Q: The target is a TOBE domain-containing protein from Actinomycetota, possibly just one domain of it, and the binder is an antibody Fv.

Target sequence: MRLSARNQLSASVYEVIHGEVMSTVKVRLPDGQHLTAAITKDAAVELDVAAGDEVIVIVKSTEVMIAKPD

Starting Fv: VH: QVQLQESGPGLVKPSETLSLTCTVSGGSISGHYWSWIRQPPGKGLEWIGYINRLGRKNYNPSLKSRVTISVDTAKNQFSLNLNSVTAADTAVYYCARSRKIIANGKIIGFFLDVWGQGTPVTVSS VL: DIVMTQSPLSLPVTPGEPASMSCRSSQSVVDDIGVNLLDWYLQKPGQSPQLLIYLASKRFSGVSDRFSGSGSGTNFTLKISRVEAEDVGVYYCMQSLQEPLTFGPGTKVDIK

Co-folded model of the target and the binder:
């Protein structure tokens, strides 16, 4: 069965880096792991994304890749 | 560590304007929303409104006609003006930092993670 | 406006025992992606409110794991697994799905 629902992960922003056209938003998951998102600079500025904001990270199931260690 | 401190007169006469300032220390006013909340004696909490550094704001409709919230990023402060006060405006006034909850490229909610100490205001002749 | 209600309004407790209180909203406080926009705040006597729980169930940094939040939609619960003397105060729920942001009337927790 293929679910249309996206994977949703609650995370806290710890760093925002603005490039010329894109911004990098670095987030920390509850277990301490990190994720990095790239969004347009215009979006990041419009939302005024800042350290300490909470984000819901949404990932399509078809974009998740898994690999067996070793 | 971010700290918030309210300041302003503790006594205001009826029909005058209540003016309060919240000073932010240990962090920048930029990047967040900033709320005012009040609590009448022995009663619950009422959200007054919020503002961010870009001038985006919203006010509780119950107070909207009398309320102005402003921000001064250079002083790291935000302020509340409440016009035409009555005894019903007697309360402790709090400022608070409103963190954003962001999903799908929009703000979907807030949580108030840092609060000021509160400043009591009495409206009396 | 979304009206928040809380029960009980007064909750006498015995130290060391569990406590539970509820919060209800007049309409769903769930956004389009299924996130519950519901917070819990504690106001200890003589102090300003402090955040305990946000997103219905996430404990804020530094909050004891004795506190837990649960629920969805219109019904939410805050539990204290073992009450301590410093837990005395008024507990408020708040929704942020819609402006104006609205608080419940509070549950006052006192030692018996």
């Amino acid at each position: 069965m293929r679910l249309s629902a996206r994977n949703q992960l609650s995370a806290s922003v710890y760093e925002v880096i603005h490039g010329e056209v894109m911004s990098t938003v670095k987030v920390r998951l509850p277990d301490g792991q990190h994720l990095t998102a790239a969004i347009t600079k215009d979006a990041a500025v419009e939302l005024d994304v800042a350290a300490g904001d909470e984000v819901i990270v949404i990932v399509k199931s078809t974009e998740v890749m898994i690999a067996k260690p070793d | 560590q971010v700290q918030l401190q309210e300041s302003g007169p503790g006594l205001v006469k009826p029909s005058e304007t209540l003016s309060l300032t919240c000073t932010v220390s240990g962090g920048s006013i930029s990047g967040h929303y900033w709320s005012w909340i009040r609590q009448p004696p022995g009663k619950g909490l009422e959200w007054i409104g919020y503002i961010n550094r870009l001038g985006r704001k919203n006010y509780n409709p119950s107070l909207k006609s009398r309320v102005t919230i402003s921000v001064d990023t250079a002083k790291n402060q935000f302020s509340l003006n409440l016009n035409s006060v009555t005894a019903a405006d007697t309360a402790v006034y709090y400022c608070a930092r409103s963190r954003k909850i962001i999903a799908n490229g929009k703000i979907i909610g807030f949580f108030l993670d840092v609060w000021g100490q509160g400043t009591p205001v009495t409206v009396s002749s | 406006d979304i009206v928040m209600t809380q029960s009980p309004l007064s909750l006498p407790v015995t130290p060391g025992e569990p406590a539970s209180m509820s919060c209800r909203s007049s309409q769903s406080v769930v956004d389009d992606i299924g996130v519950n926009l519901l917070d819990w705040y504690l106001q200890k006597p003589g102090q300003s409110p402090q955040l305990l729980i946000y997103l219905a169930s996430k404990r804020f940094s530094g909050v004891s794991d004795r506190f837990s939040g649960s629920g969805s939609g219109t019904n939410f619960t805050l539990k204290i697994s073992r009450v301590e003397a410093e837990d005395v105060g008024v507990y408020y729920c708040m929704q942020s799905l819609q402006e104006p942001l609205t608080f419940g009337p509070g549950t006052k927790v006192d030692i018996k």

Where does the antibody sit?

A: It lies along a target strand running from G52 to I58 and the stretch just before it, a surface that mixes acidic E46, D48, D53 and E54 with hydrophobic I56 and I58. CDR-H3 pairs with that strand, backbone to backbone, through heavy-chain K100 and I102. Numbering is sequential along each chain, not by an antibody scheme. All structures and binding outcomes here are computed, and none has been measured.

Q: If heavy-chain R99D + light-chain V35F were made, would binding suffer?

A: Yes, predicted binding suffers badly. Heavy-chain R99 hydrogen-bonds to the backbone of target A51 and rests against G52, while light-chain V35 meets target I56. The variant has no reliable placement. An added negative charge may be repelled by this acidic surface, or the phenylalanine may be too bulky. The starting design stays.

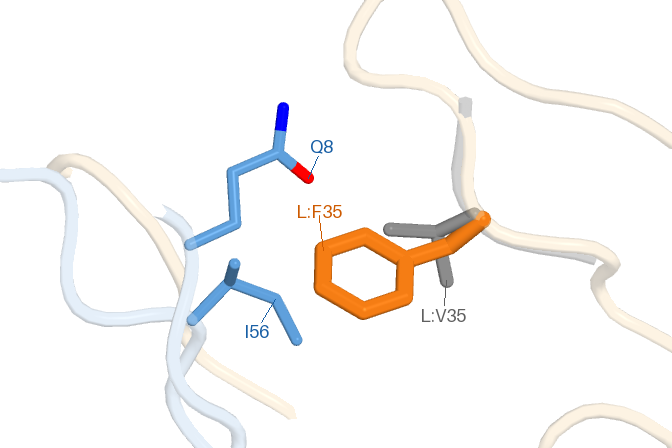
Light-chain V35F, laid onto the earlier pose, with the old side chain gray, the new one orange and target Q8 and I56 blue. Each close-up shows one of several predicted models, with close polar atoms joined by dashes; the description keeps to bonds found in a majority of the models.

Q: How does heavy-chain R53Q + light-chain L55A change binding?

A: It sharply erodes predicted binding and is dropped. Heavy-chain R53 forms a salt bridge with target D48, and light-chain L55 leans on target E54. No dependable pose emerges, perhaps because glutamine lacks the charge or alanine lacks the reach.

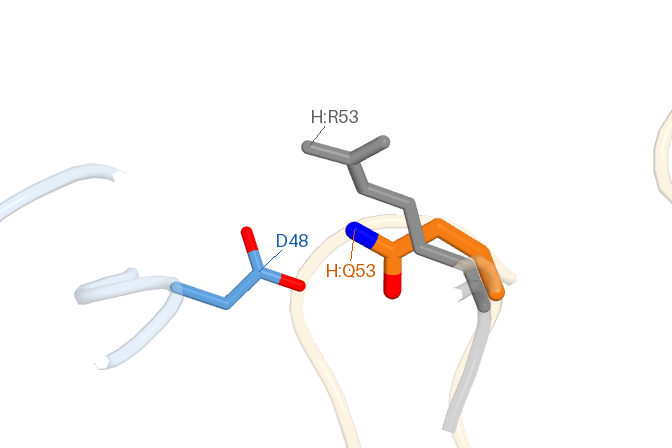
Heavy-chain R53Q, laid onto the earlier pose, beside target D48.

Q: Does the heavy-chain G105W variant bind more tightly than the best design so far?

A: Yes, more tightly in the prediction. The CDR-H3 glycine only grazes target L47, whereas tryptophan settles against target V25, A37, I39 and L47. Its broad ring probably buries a hydrophobic patch that glycine leaves uncovered. Heavy-chain I102 also picks up target V49. This substitution carries forward.

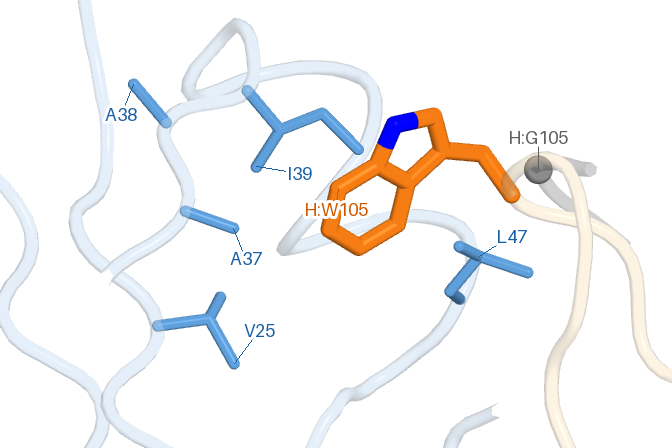
Heavy-chain G105W with target V25, A37, I39 and L47.

Q: What is the verdict on heavy-chain R53K + light-chain K58L?

A: Detrimental, as modelled, so neither is kept. The heavy-chain lysine preserves the salt bridge to target D48 but loses arginine's close packing. The light-chain leucine gives up a hydrogen bond to target S10 and a salt bridge to E54, and hardly reaches either residue. Either loss could be responsible.

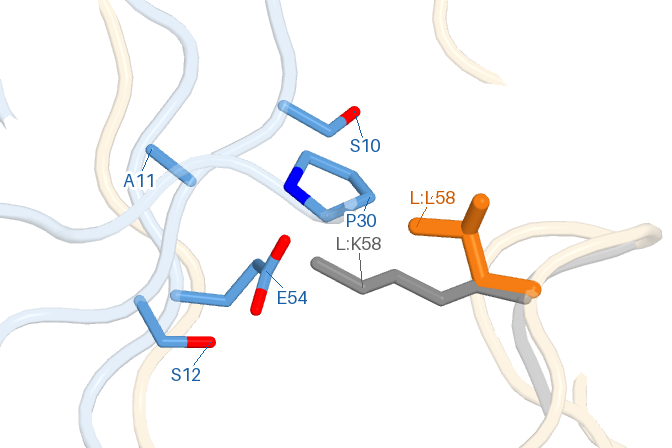
Light-chain K58L with target S10, S12, P30 and E54.

Q: Would you expect heavy-chain I108Y to loosen the hold?

A: Yes, the predicted hold loosens, so isoleucine stays. Neither side chain at this CDR-H3 position touches the target consistently, and heavy-chain I102 even gains contact with target D53. The contacts don't explain this result.

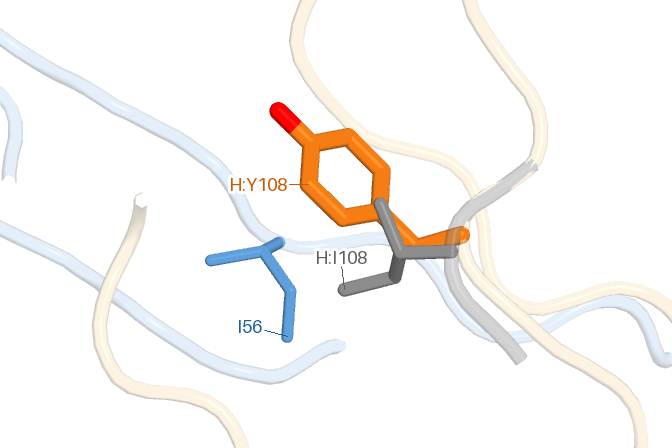
Heavy-chain I108Y shown with target I56.

Q: Is the heavy-chain L54F + N104M variant a stronger binder?

A: Yes, it is predicted to be stronger, and both carry forward. In CDR-H2, a leucine that skims target E46 becomes a phenylalanine lying against D48. In CDR-H3, an asparagine that scarcely meets target I58 becomes a methionine nestled against L3 and I58. A flexible nonpolar side chain plausibly suits that hydrophobic pair, though this step cannot divide the credit.

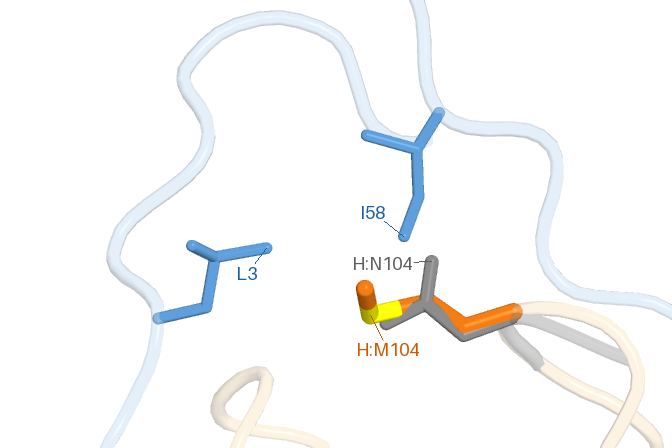
Heavy-chain N104M with target L3 and I58.

Q: Would binding suffer with heavy-chain A103W + light-chain K58N?

A: Yes, computed binding falls steeply, and the pair is discarded. Heavy-chain A103 sits against target I56, next to the paired backbones, where tryptophan may not fit. Asparagine is shorter than light-chain K58 and uncharged, so it may forfeit the links to target S10 and E54. Without a trustworthy pose, both explanations are tentative.

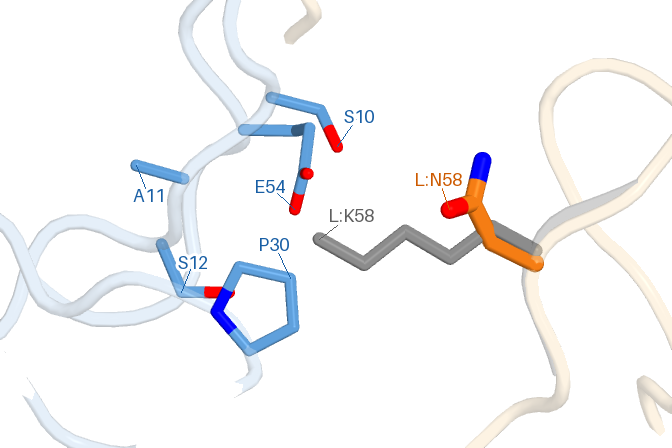
Light-chain K58N, laid onto the earlier pose, with target S10, S12, P30 and E54.

Q: What does heavy-chain I101M + light-chain S28E do to binding?

A: It erodes predicted binding and is not kept. Methionine lies closer against target E54 than isoleucine does, and the CDR-L1 glutamate forms a salt bridge with target R2 where serine has no steady partner. However, heavy-chain K100 loses its backbone hydrogen bond to target D53, heavy-chain I102 leaves target V49, and heavy-chain R99 shifts its hydrogen bond from target A51 to G52. That rearrangement of CDR-H3 may outweigh the local gains.

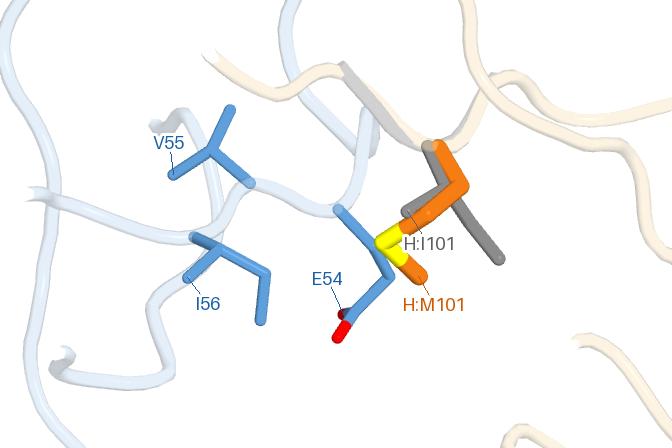
Heavy-chain I101M with target E54, V55 and I56.

Q: Does heavy-chain I102W + light-chain G34W bind more tightly than the best design so far?

A: No, less tightly as modelled, so it is set aside. The heavy-chain tryptophan keeps the backbone pairing, spreads beyond target V49 to V13, V25, L47, D53 and V55, and hydrogen-bonds to D53. The light-chain tryptophan rests on target R2, which glycine only brushes. Meanwhile heavy-chain A103 comes off target I56, and heavy-chain K100 loses its backbone bond to target D53. The extra bulk may strain the loop despite touching more surface.

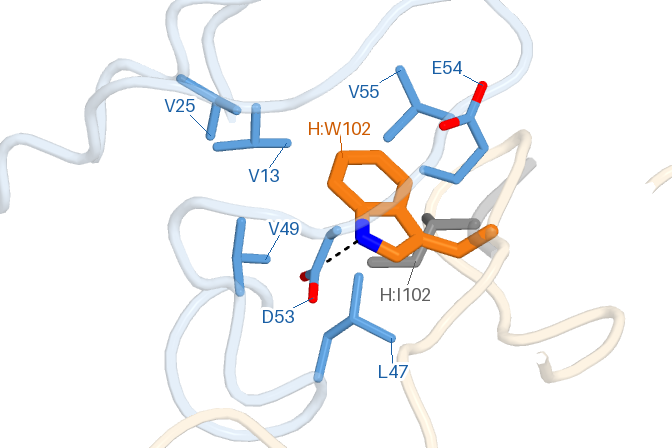
Heavy-chain I102W with target V13, V25, L47, V49, D53 and V55.

Q: And the verdict on heavy-chain F111R + light-chain Y54F?

A: Beneficial in the prediction, and both carry forward. Heavy-chain F111 lies against target E54, while the arginine instead hydrogen-bonds to the backbone of target G52. Its positive charge may also suit the acidic neighbourhood. The light-chain framework ring stays on target E54 but loses its hydrogen bond along with the hydroxyl. Among other shifts, heavy-chain I102 takes over target L47 from heavy-chain W105, and target E54 gains contact with heavy-chain I101 while losing light-chain L55. Neither substitution can be credited alone.

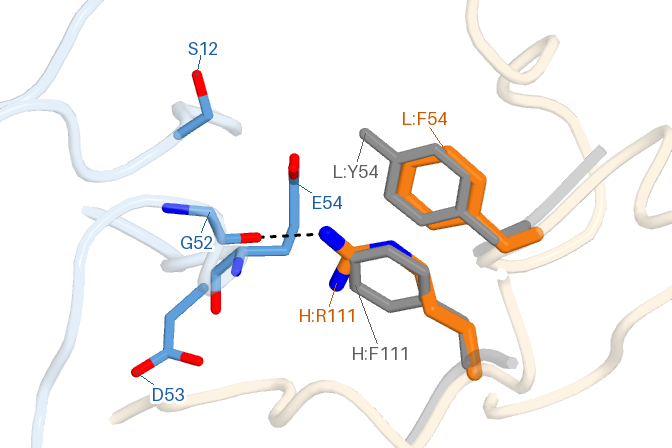
Heavy-chain F111R + light-chain Y54F with target S12, G52, D53 and E54.

Q: If heavy-chain K100R + I107L were made, would binding suffer?

A: Yes, it is expected to suffer greatly, so both are dropped. Heavy-chain K100 forms a salt bridge with target D53 and hydrogen-bonds to the backbones of D48 and E54, while heavy-chain I107 covers target L47. The substitutions preserve charge and hydrophobicity, yet the variant cannot be placed with confidence. Exact shape probably matters at one or both positions.

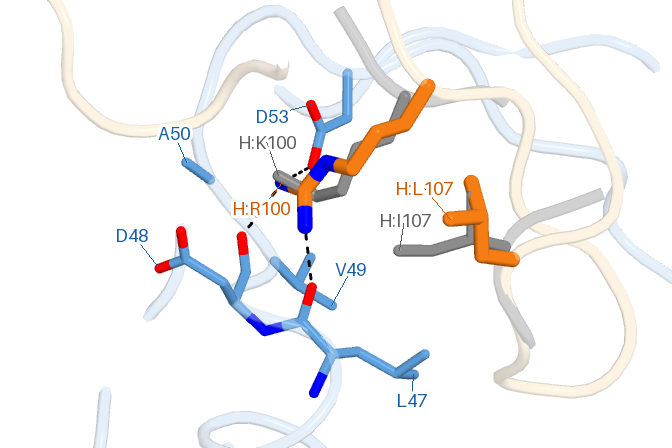
Heavy-chain K100R + I107L with target L47, D48 and D53.

Q: Briefly, how does heavy-chain I102V change binding?

A: It weakens predicted binding, so isoleucine remains. Valine keeps the backbone bonds to target E54 and I56 but, being one carbon smaller, loses the packing against L47 and D53. Light-chain K58 also slips off target S10. Isoleucine seems well sized here, although the tryptophan evidence is clouded by its partner substitution.

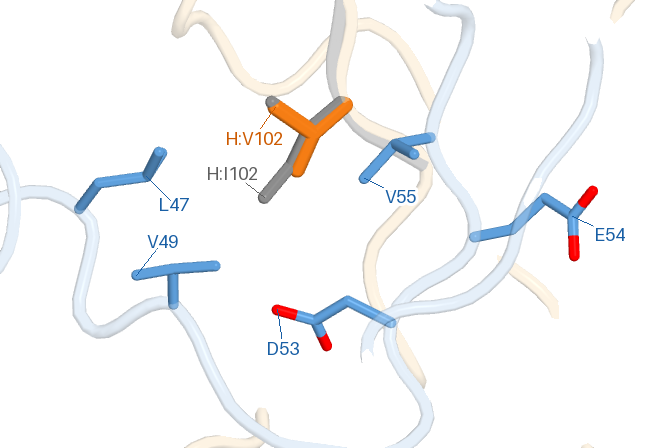
Heavy-chain I102V with target L47, V49, D53 and V55.

Q: Does heavy-chain W105I + light-chain F54Y bind more tightly?

A: No, it is computed to bind less tightly and is not adopted. Isoleucine holds target I39 but lets go of V25 and A37, and heavy-chain I102 loses target L47. The restored light-chain tyrosine regains its hydrogen bond to target E54. Poorer coverage of the hydrophobic patch is a likely cause, though the reversion may contribute.

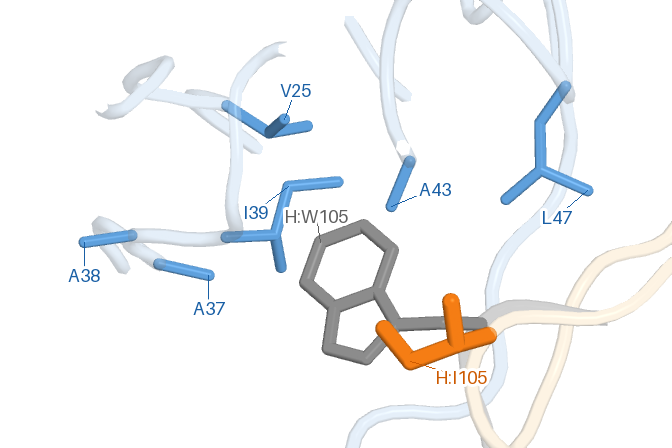
Heavy-chain W105I with target V25, A37, I39 and L47.

Q: What is the verdict on light-chain V30D?

A: Neutral, by prediction, and valine stays. This CDR-L1 residue only brushes target R2, and aspartate makes no lasting contact. An opposite charge nearby does not guarantee a salt bridge.

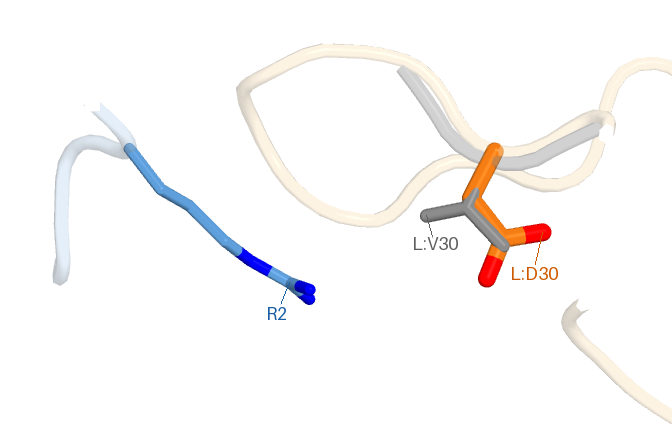
Light-chain V30D with target R2.

Q: Would you expect heavy-chain I101H to loosen the hold?

A: Yes, the modelled hold loosens drastically, and the substitution is dropped. The isoleucine rests on target E54, between the residues that pair with the target strand. A more polar, flat ring might disturb that pairing, but there is no reliable pose to show it.

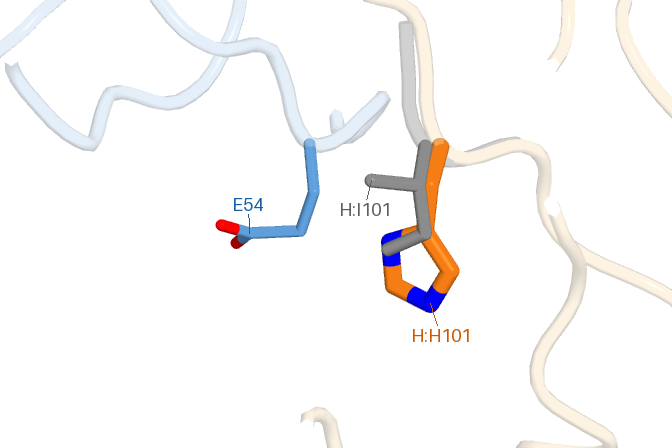
Heavy-chain I101H with target E54.

Q: Is the light-chain V30L variant a stronger binder?

A: No, it is predicted to bind about as well, so valine is retained. Leucine trades the glancing touch on target R2 for no steady contact. Heavy-chain I101 comes off target E54 and light-chain K58 off target S10, without evident cost. The position appears peripheral.

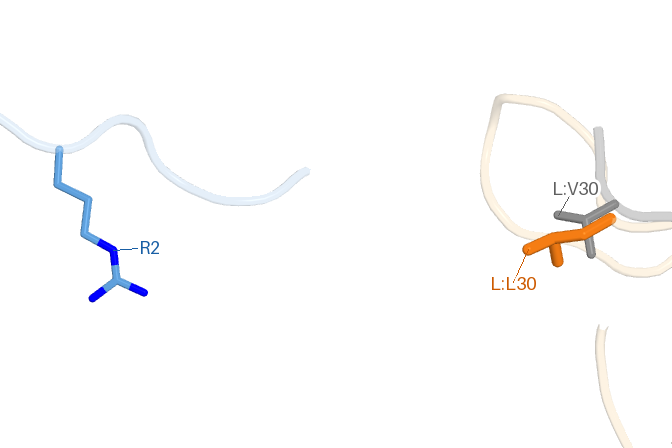
Light-chain V30L with target R2.

Q: Would binding suffer with heavy-chain I107D?

A: Yes, predicted binding suffers severely, so isoleucine stays. It lies against target L47, and with aspartate no convincing complex forms. The likely cost is losing a hydrophobic contact while bringing a negative charge close to acidic target E46 and D48.

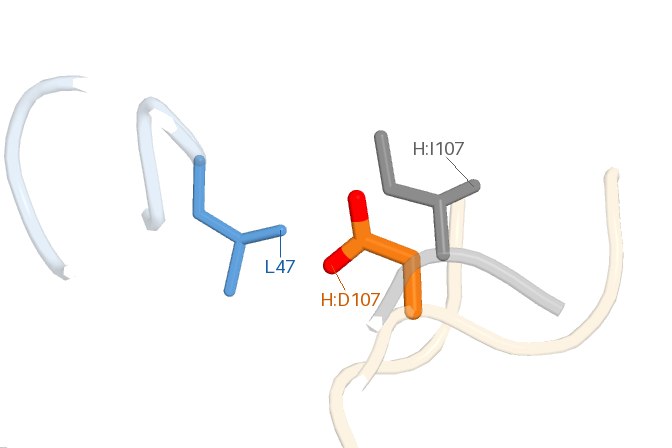
Heavy-chain I107D, laid onto the earlier pose, with target L47.

Q: How does heavy-chain G31T change binding?

A: It erodes computed binding and is not kept. The CDR-H1 glycine hydrogen-bonds through its backbone to target D48. Threonine exchanges that bond for contact with target A50, and heavy-chain I101 loses target E54. Glycine may allow a close approach that a branched side chain prevents.

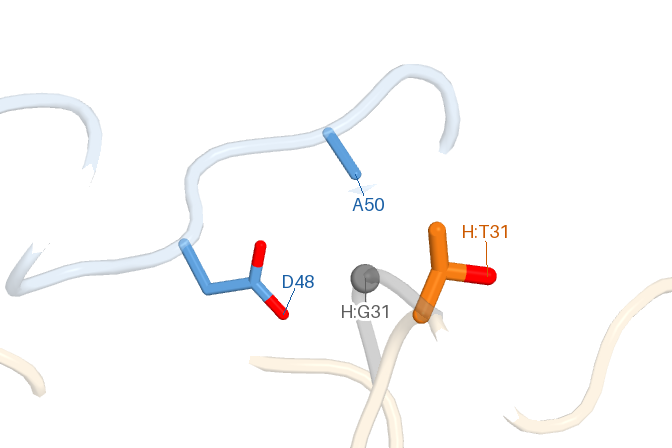
Heavy-chain G31T with target D48 and A50.

Q: Which design comes out best overall?

A: The one carrying heavy-chain L54F + N104M + G105W + F111R and light-chain Y54F. It is predicted to bind far better than the start, with a confidently modelled interface.

Final Fv: VH: QVQLQESGPGLVKPSETLSLTCTVSGGSISGHYWSWIRQPPGKGLEWIGYINRFGRKNYNPSLKSRVTISVDTAKNQFSLNLNSVTAADTAVYYCARSRKIIAMWKIIGFRLDVWGQGTPVTVSS VL: DIVMTQSPLSLPVTPGEPASMSCRSSQSVVDDIGVNLLDWYLQKPGQSPQLLIFLASKRFSGVSDRFSGSGSGTNFTLKISRVEAEDVGVYYCMQSLQEPLTFGPGTKVDIK

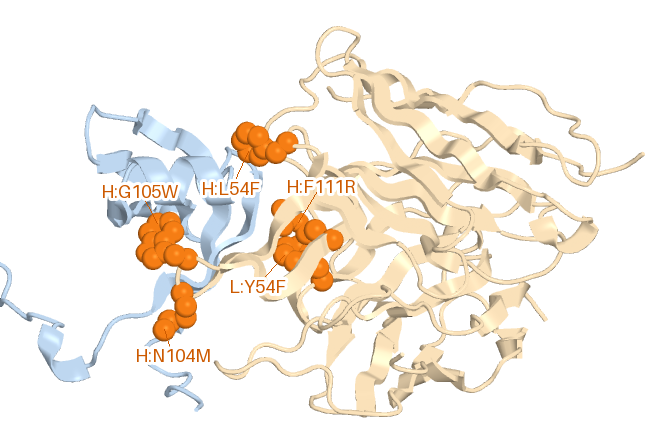
The whole final complex, with the target pale blue, the binder pale orange and side chains that differ from the start as orange spheres.

Q: What does this target want from a binder?

A: The predictions favor a CDR-H3 that pairs with the backbone of target E54 and I56 and covers the neighbouring hydrophobic surface. Single substitutions support a large aromatic at heavy-chain 105, over target V25, A37 and I39, and isoleucines at heavy-chain 101, 102 and 107. Heavy-chain A103 and M104, with light-chain I33 and V35, supply nonpolar cover for target L3, I56 and I58.

Around the acidic stretch, they favor heavy-chain G31, R53 and F54 at target D48, heavy-chain K100 at target D53, heavy-chain R99 and R111 at target G52, and light-chain F54 at target E54, with light-chain K58 retained nearby. Apart from the glycine, those preferences rest on paired substitutions and are less certain.

They argue against removing those positive charges, putting acidic residues on the contact face of CDR-H3, or reshaping side chains along the paired strand. Added bulk looks most useful where it reaches uncovered hydrophobic surface without unsettling that strand.